Substitutions in a minibinder against an Asp23/Gls24 family protein

The starting design is a 63-residue minibinder that lays its fourth strand alongside a strand of the target and rests its sheet against the neighbouring helices. The target is an Asp23/Gls24 family envelope stress response protein from Bacillaceae, or possibly one domain of it. All structures and binding effects here are computed, not measured.

Target sequence: MKVIVKILEDGHLYMSEQIVLDLCEHVLEEMKPKLQLLPLLKDQVKTWIRKDFKNGIEISIHDNQLHILAKVSILNGECLPTLIQTFQSLVISELEEMTGFKVGSIDVKVEAVHFQS

Starting binder sequence: MKLKWYKELYKGAEAETFPAKDEDGNEVEVVQIIIKSRRGREYALILIVKPDKIEIVSIQPLQ

Binder Asp52, Ile54 and Ile56 pair through backbone hydrogen bonds with target His12 and Tyr14. The side chains of binder Ile54, Ile56 and Ile59 cover a largely nonpolar patch made of target Leu13, Met15, Ile19, Leu23, Met98 and Thr99, while binder Ile35, Tyr43 and Leu45 gather around that same Met98. Nearby, binder Ser37, Arg38, Arg39 and Arg41 face the target's acidic Glu30, Glu94 and Glu97. Each variant is made from, and compared with, the best design so far, which I call the template.

Leu45→Ile, in the binder's third strand, is predicted to strengthen binding and is carried forward. Leucine sits against target Met98, whereas isoleucine only grazes it here, so the local contact does not explain the gain. Elsewhere, binder Leu9 now meets target Thr99, and binder Arg38 forms a salt bridge with target Glu97. Beta-branched residues suit strands, so isoleucine may help by settling the sheet.

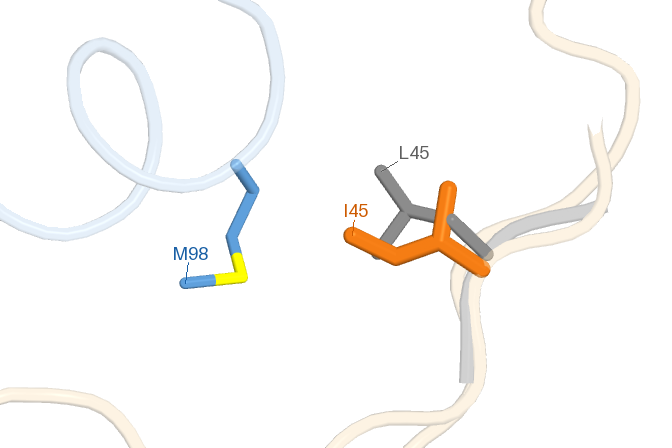
Leu45→Ile beside target Met98, with the old side chain gray, the new one orange and the target's residues blue. These views use one predicted model apiece and draw its polar contacts as dashes; a bond that most other predictions lack is treated as absent in the text.

Lys2→Leu/Arg39→His gives a predicted gain, and both substitutions join the template. Binder Arg39 forms salt bridges with target Glu30 and Glu94. Histidine gives these up, stays against target Leu90 and hydrogen bonds to Ser93 and Glu94, which suggests that a compact polar ring can serve this helix surface. Binder Leu2 just brushes target Asp10, where lysine has no steady partner, and binder Trp5 gains target Thr99. Either substitution could be responsible.

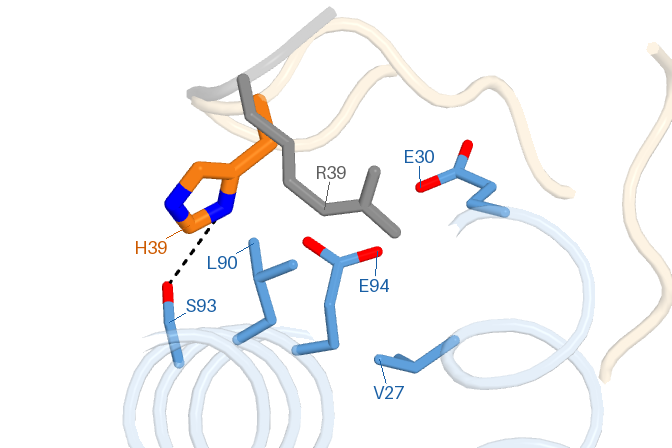
Arg39→His with target Val27, Glu30, Leu90, Ser93 and Glu94.

With Arg38→Ser/Pro51→Lys/Lys53→Tyr, predicted binding is about the same, and the template stays. Binder Ser38 keeps the backbone hydrogen bond to target Glu97, trades the salt bridge for a hydrogen bond and loses target Ser93. Binder Tyr53 reaches target His12 as well as Tyr14, while binder Lys51 lacks proline's faint touch on target Asp10. The bond from binder His39 to target Glu94 also goes. Small gains and losses may cancel.

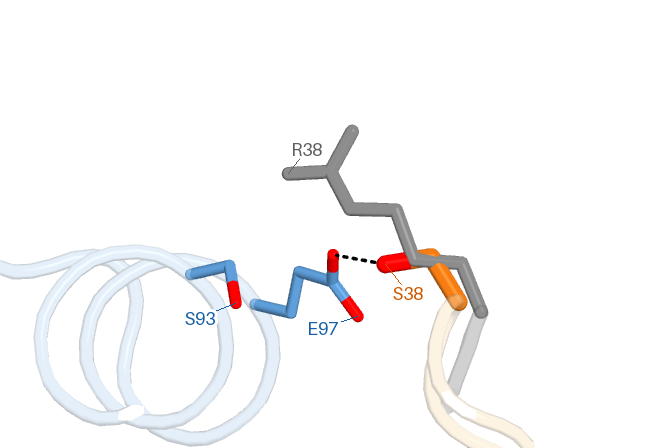
Arg38→Ser next to target Ser93 and Glu97.

Leu9→Gln, in the binder's helix, is expected to enhance affinity and is kept. Leucine leans on target Thr99 and Gly100, whereas glutamine hydrogen bonds to the backbone of target Glu96 and Glu97. These lie near the end of a helix, where carbonyl groups often lack partners, so an amide donor is plausibly a better match than a hydrocarbon. Binder Lys53 also picks up contact with target His12.

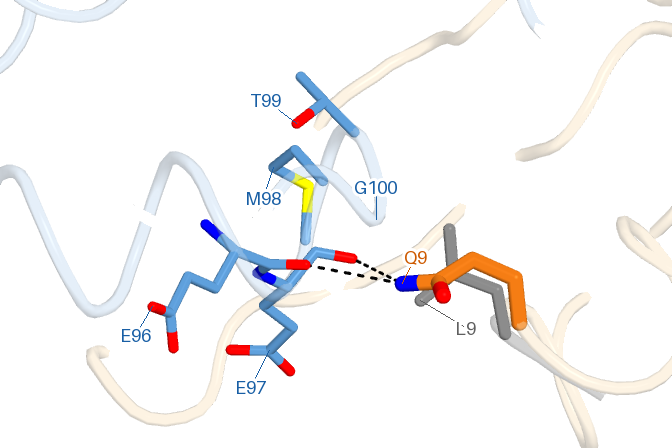
Leu9→Gln alongside target Glu96, Glu97, Met98, Thr99 and Gly100.

Ile56→Arg brings a large predicted loss. In the template, Ile56 nestles among target Leu13, Met15 and Thr99 while its backbone pairs with target Tyr14. The variant has no reliably modelled position on the target, so there are no new contacts to read. The likely problem is a long, charged side chain in a nonpolar site, where little would repay the cost of stripping away its water.

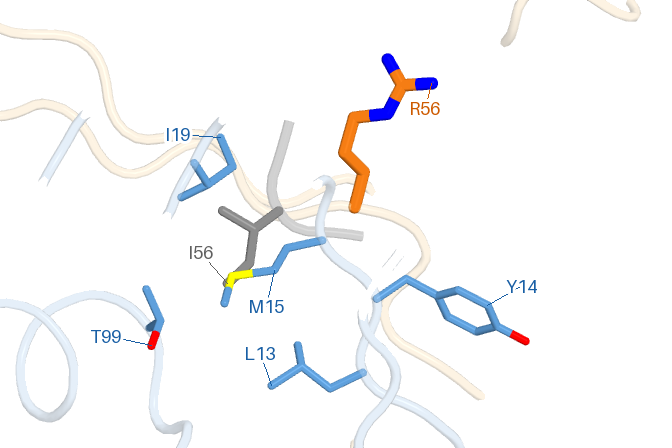
Ile56→Arg, laid onto the template's pose, with target Leu13, Tyr14, Met15, Ile19 and Thr99.

Trp5→Met is predicted to weaken binding, so tryptophan stays. From the binder's helix, its broad ring spans target Leu8, Leu13 and Thr99. Methionine holds on to the leucines but no longer reaches Thr99. Being hydrophobic is apparently only part of the job, and the ring's width may be what bridges the target's strands and helix end.

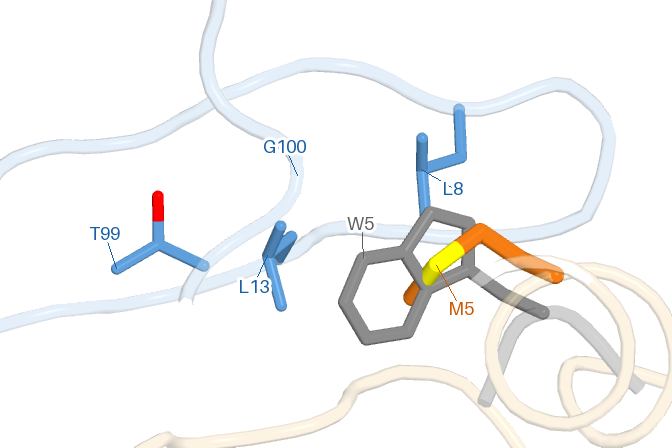
Trp5→Met with target Leu8, Leu13, Thr99 and Gly100.

For Gln9→Arg/Glu55→Pro/Ile56→Leu, predicted binding is much weaker, and the binder cannot be placed with confidence. The substitutions remove the glutamine that bonds to the backbone of target Glu96 and Glu97, the glutamate lying against target Tyr14, and the isoleucine in the nonpolar patch. Proline tends to distort strands, and leucine branches differently from isoleucine, but the blame cannot be assigned to any one change.

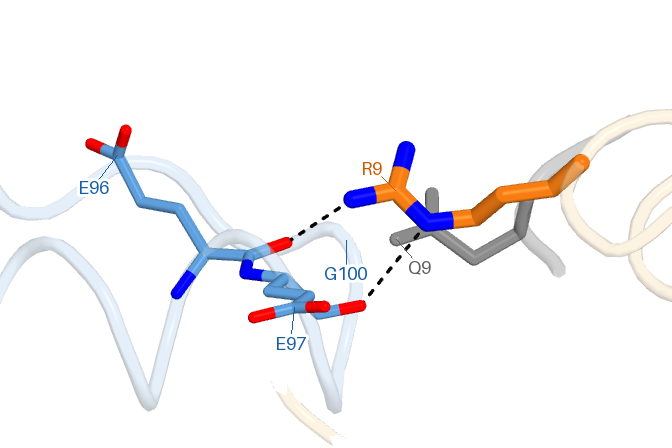
Gln9→Arg near target Glu96, Glu97 and Gly100.

Tyr10→Val/Pro61→Leu is expected to reduce affinity sharply. Binder Val10 touches target Glu97 and Met98 but has no hydroxyl to replace tyrosine's hydrogen bond to the Met98 backbone. Binder Leu61 meets target His26, as proline does. Further off, binder Gln9 loses its bonds to the target backbone and binder Ile59 loses target Met98. New contacts from binder Leu2 to target Gly11, and from binder Tyr6 to target Leu13 and Met98, evidently do not compensate. Disturbed bonding around the helix end is a plausible cause, though neither substitution is tested alone.

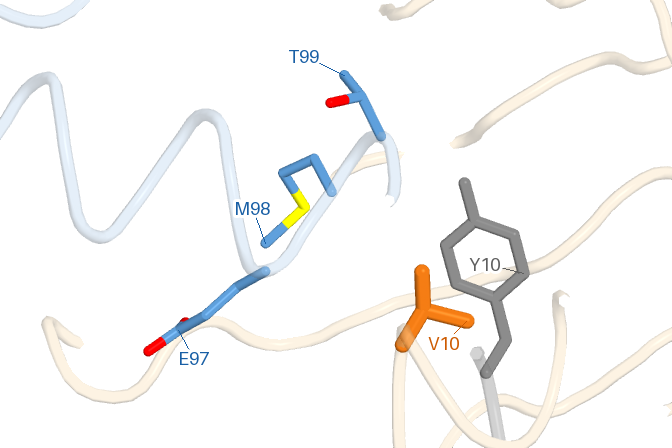
Tyr10→Val beside target Glu97, Met98 and Thr99.

Lys36→Glu/Glu55→Ile yields a predicted gain and becomes the template. The contacts say little about why. Binder position 36 only skims target Glu97 before and after, and binder Ile55 has less contact with target Tyr14 than glutamate does. Binder Trp5 gains target Gly100, while binder Lys53 loses target His12. Isoleucine's preference for strands may steady the pairing edge, but its effect cannot be separated from that of Glu36.

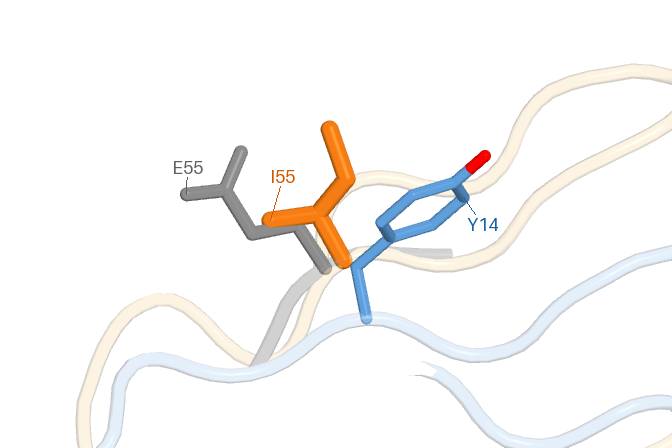
Glu55→Ile next to target Tyr14.

Val28→Leu/Ile59→Val/Gln63→Asn is predicted to strengthen binding, and all three carry forward. Binder positions 28 and 63 make no lasting contact with the target in either form. Binder Val59, one carbon smaller than isoleucine, keeps target Ile19 and Met98 and lets go of Leu23. An easier fit or an effect within the binder's own fold is possible, but the contacts do not account for the gain.

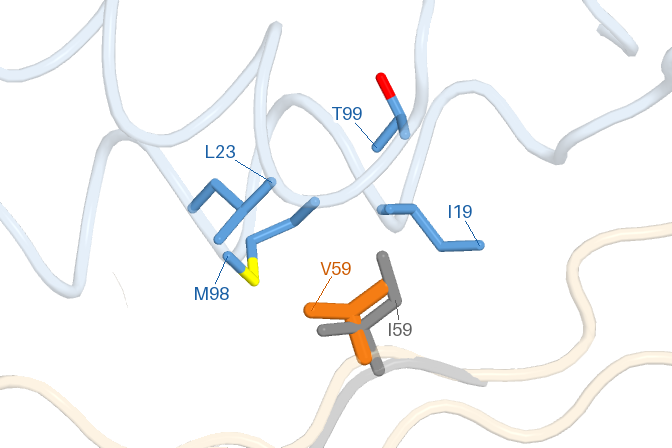
Ile59→Val among target Ile19, Leu23, Met98 and Thr99.

Ile56→Glu makes predicted binding far weaker and leaves no dependable model of the complex. The template's isoleucine at this stage contacts target Leu13, Met15, Ile19 and Thr99, an unwelcoming setting for a carboxylate. Since arginine fares similarly, the sign of the charge probably matters less than the loss of a well-fitting nonpolar side chain.

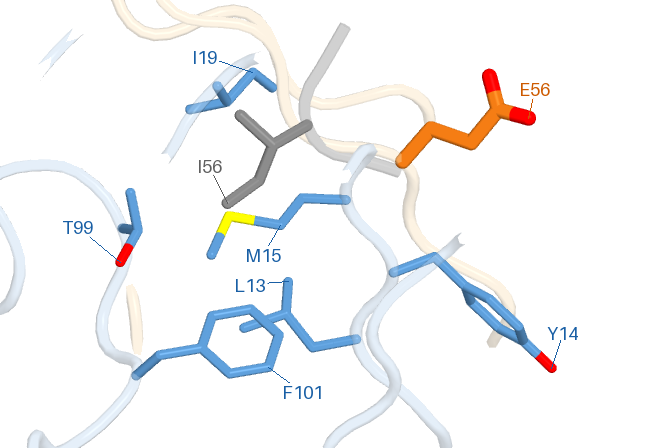
Ile56→Glu, laid onto the template's pose, with target Leu13, Tyr14, Met15, Ile19, Thr99 and Phe101.

Leu3→Ala/Ile45→Met comes out as a predicted loss. Binder Ala3 gives up leucine's contact with target Asp10, although binder Met1 and Leu2 engage that residue instead. Binder Met45 still lies against target Met98, as Ile45 does in this template, but binder Val59 loses Met98 and binder Arg38 sits less snugly on target Glu97. A flexible methionine may support the sheet less well, or the shortened side chain at position 3 may be the cost.

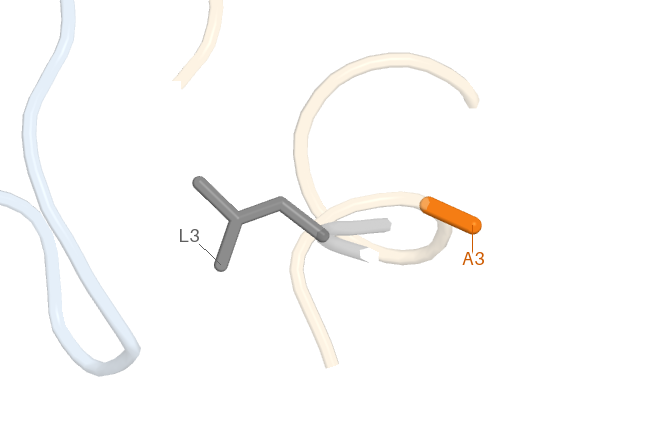
Leu3→Ala, with the old binder laid onto the new pose and no target residue close enough to draw.

Tyr43→His/Ile56→Gln is expected to reduce affinity greatly, with the binding arrangement left uncertain. Binder Tyr43 does double duty, resting against target Leu23 and Met98 while hydrogen bonding to Glu94, and the shorter histidine may not manage both. Glutamine puts a polar amide into the nonpolar site around binder position 56. That could be enough, given the other results there, but this pair cannot show it.

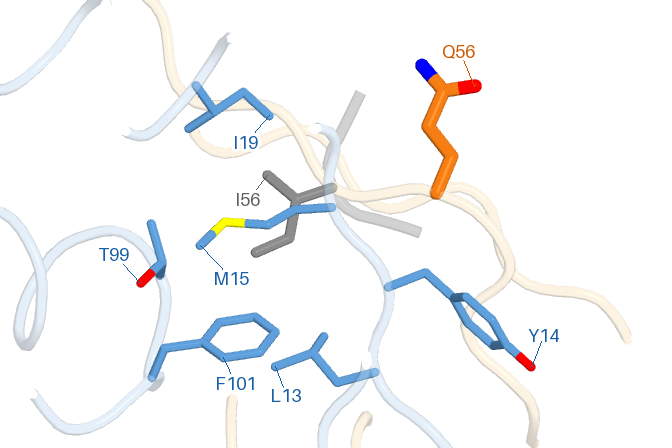
Ile56→Gln, laid onto the template's pose, with target Leu13, Tyr14, Met15, Ile19, Thr99 and Phe101.

From Ile54→Asn/Pro61→Ser comes a large predicted loss, without a trustworthy placement of the binder. Binder Ile54 covers target Leu13 and pairs with the backbone of His12 and Tyr14, while binder Pro61 rests on target His26. Asparagine is polar and a poor strand former, so it could undermine both roles of position 54. Serine may contribute too, since the earlier variant lacking Pro61 also fares badly.

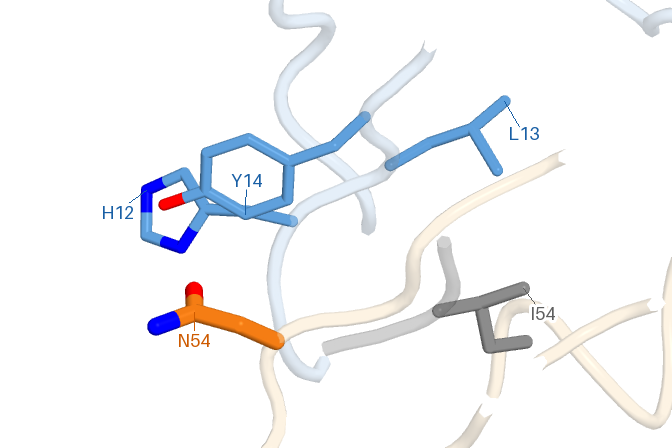
Ile54→Asn, laid onto the template's pose, with target His12, Leu13 and Tyr14.

Leu3→Phe/Ile54→Lys is predicted to weaken binding severely, and no convincing complex emerges. Phenylalanine adds bulk where binder Leu3 meets target Asp10, and lysine would bring a charge up against target Leu13. Both variants that replace binder Ile54 suffer large predicted losses, which points to a need for a nonpolar residue there, although each carries another substitution.

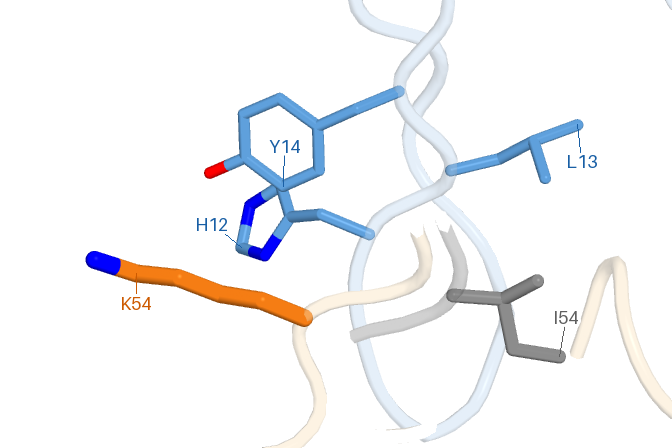
Ile54→Lys, laid onto the template's pose, with target His12, Leu13 and Tyr14.

With Arg38→Gln/Ile56→His, predicted binding is far weaker and the binder's position is unresolved. Glutamine cannot keep the salt bridge from binder Arg38 to target Glu97, but the earlier variant containing Ser38 loses it with little net effect. Suspicion therefore falls mainly on binder His56, whose flat, polar ring seems a poor stand-in for isoleucine among target Leu13, Met15 and Ile19.

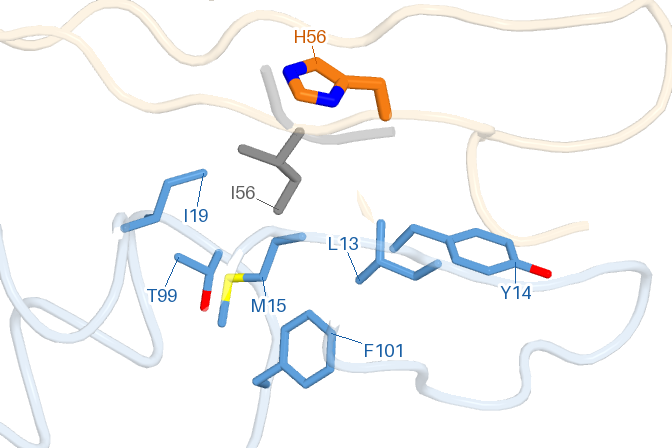
Ile56→His, laid onto the template's pose, with target Leu13, Tyr14, Met15, Ile19, Thr99 and Phe101.

His39→Tyr leaves predicted binding essentially unchanged and is not adopted. In the template, histidine touches target Leu90 and hydrogen bonds to Ser93. Tyrosine lies against both without that bond, and binder Arg38 takes over as the hydrogen-bonding partner of target Ser93. This loop seems able to accommodate either ring.

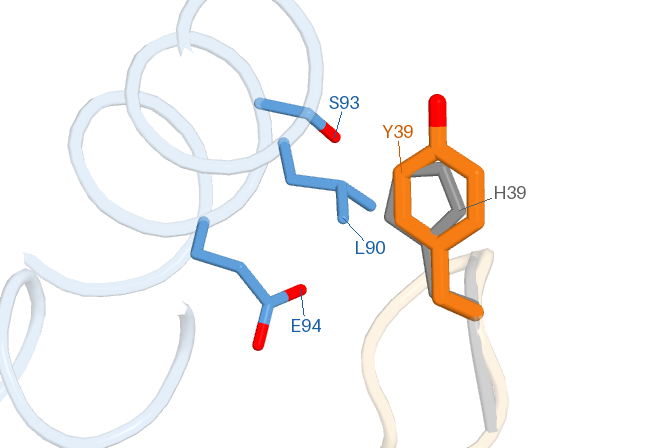
His39→Tyr near target Leu90, Ser93 and Glu94.

Arg41→Lys is expected to make little difference to affinity, so the template keeps arginine. Lysine preserves the close contact and salt bridge with target Glu30 but loses touch with target His26. The positive charge may be the useful feature here, with the extra contact adding little.

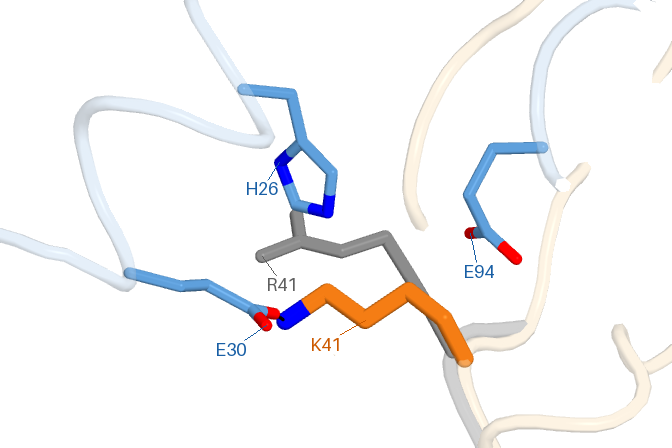
Arg41→Lys with target His26, Glu30 and Glu94.

The best design overall is the starting binder with Lys2→Leu/Leu9→Gln/Val28→Leu/Lys36→Glu/Arg39→His/Leu45→Ile/Glu55→Ile/Ile59→Val/Gln63→Asn. Its predicted binding is much stronger than that of the start, and its interface is modelled with confidence.

Final binder sequence: MLLKWYKEQYKGAEAETFPAKDEDGNELEVVQIIIESRHGREYAIILIVKPDKIIIVSVQPLN

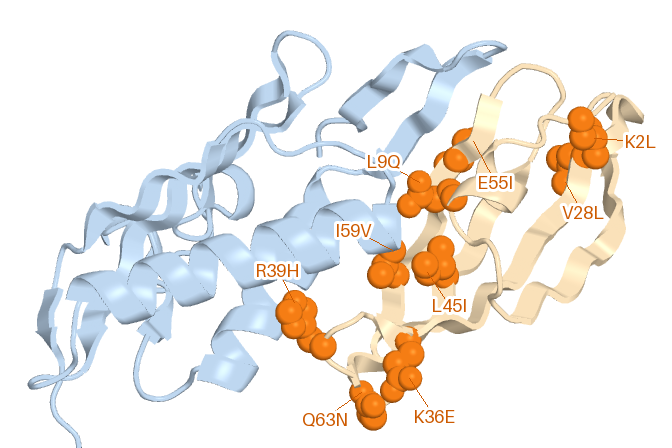
The whole final complex, with the target pale blue, the binder pale orange and side chains that differ from the start as orange spheres.

Against this target, the predictions favor a binder strand that pairs with target His12 and Tyr14 and presents branched, nonpolar side chains to the adjoining patch. Binder Ile56 has the clearest support, with Ile54 next. Around target Met98, the favored design places Ile35, Tyr43, Ile45 and Val59, with isoleucine preferred to leucine at 45. At the end of the target helix, the predictions favor a broad aromatic ring at binder position 5 and donors for the exposed backbone: Gln9 and, less certainly, Tyr10.

The polar side looks more forgiving, accepting histidine or tyrosine at binder position 39, and arginine or lysine at 41 opposite target Glu30. The predictions argue most against charged or polar residues at binder positions 56 and 54, and also against trading Trp5 for the slimmer methionine. Proline in the pairing stretch and replacements of binder Tyr10, Tyr43 or Pro61 deserve caution as well, though that evidence comes only from combined substitutions.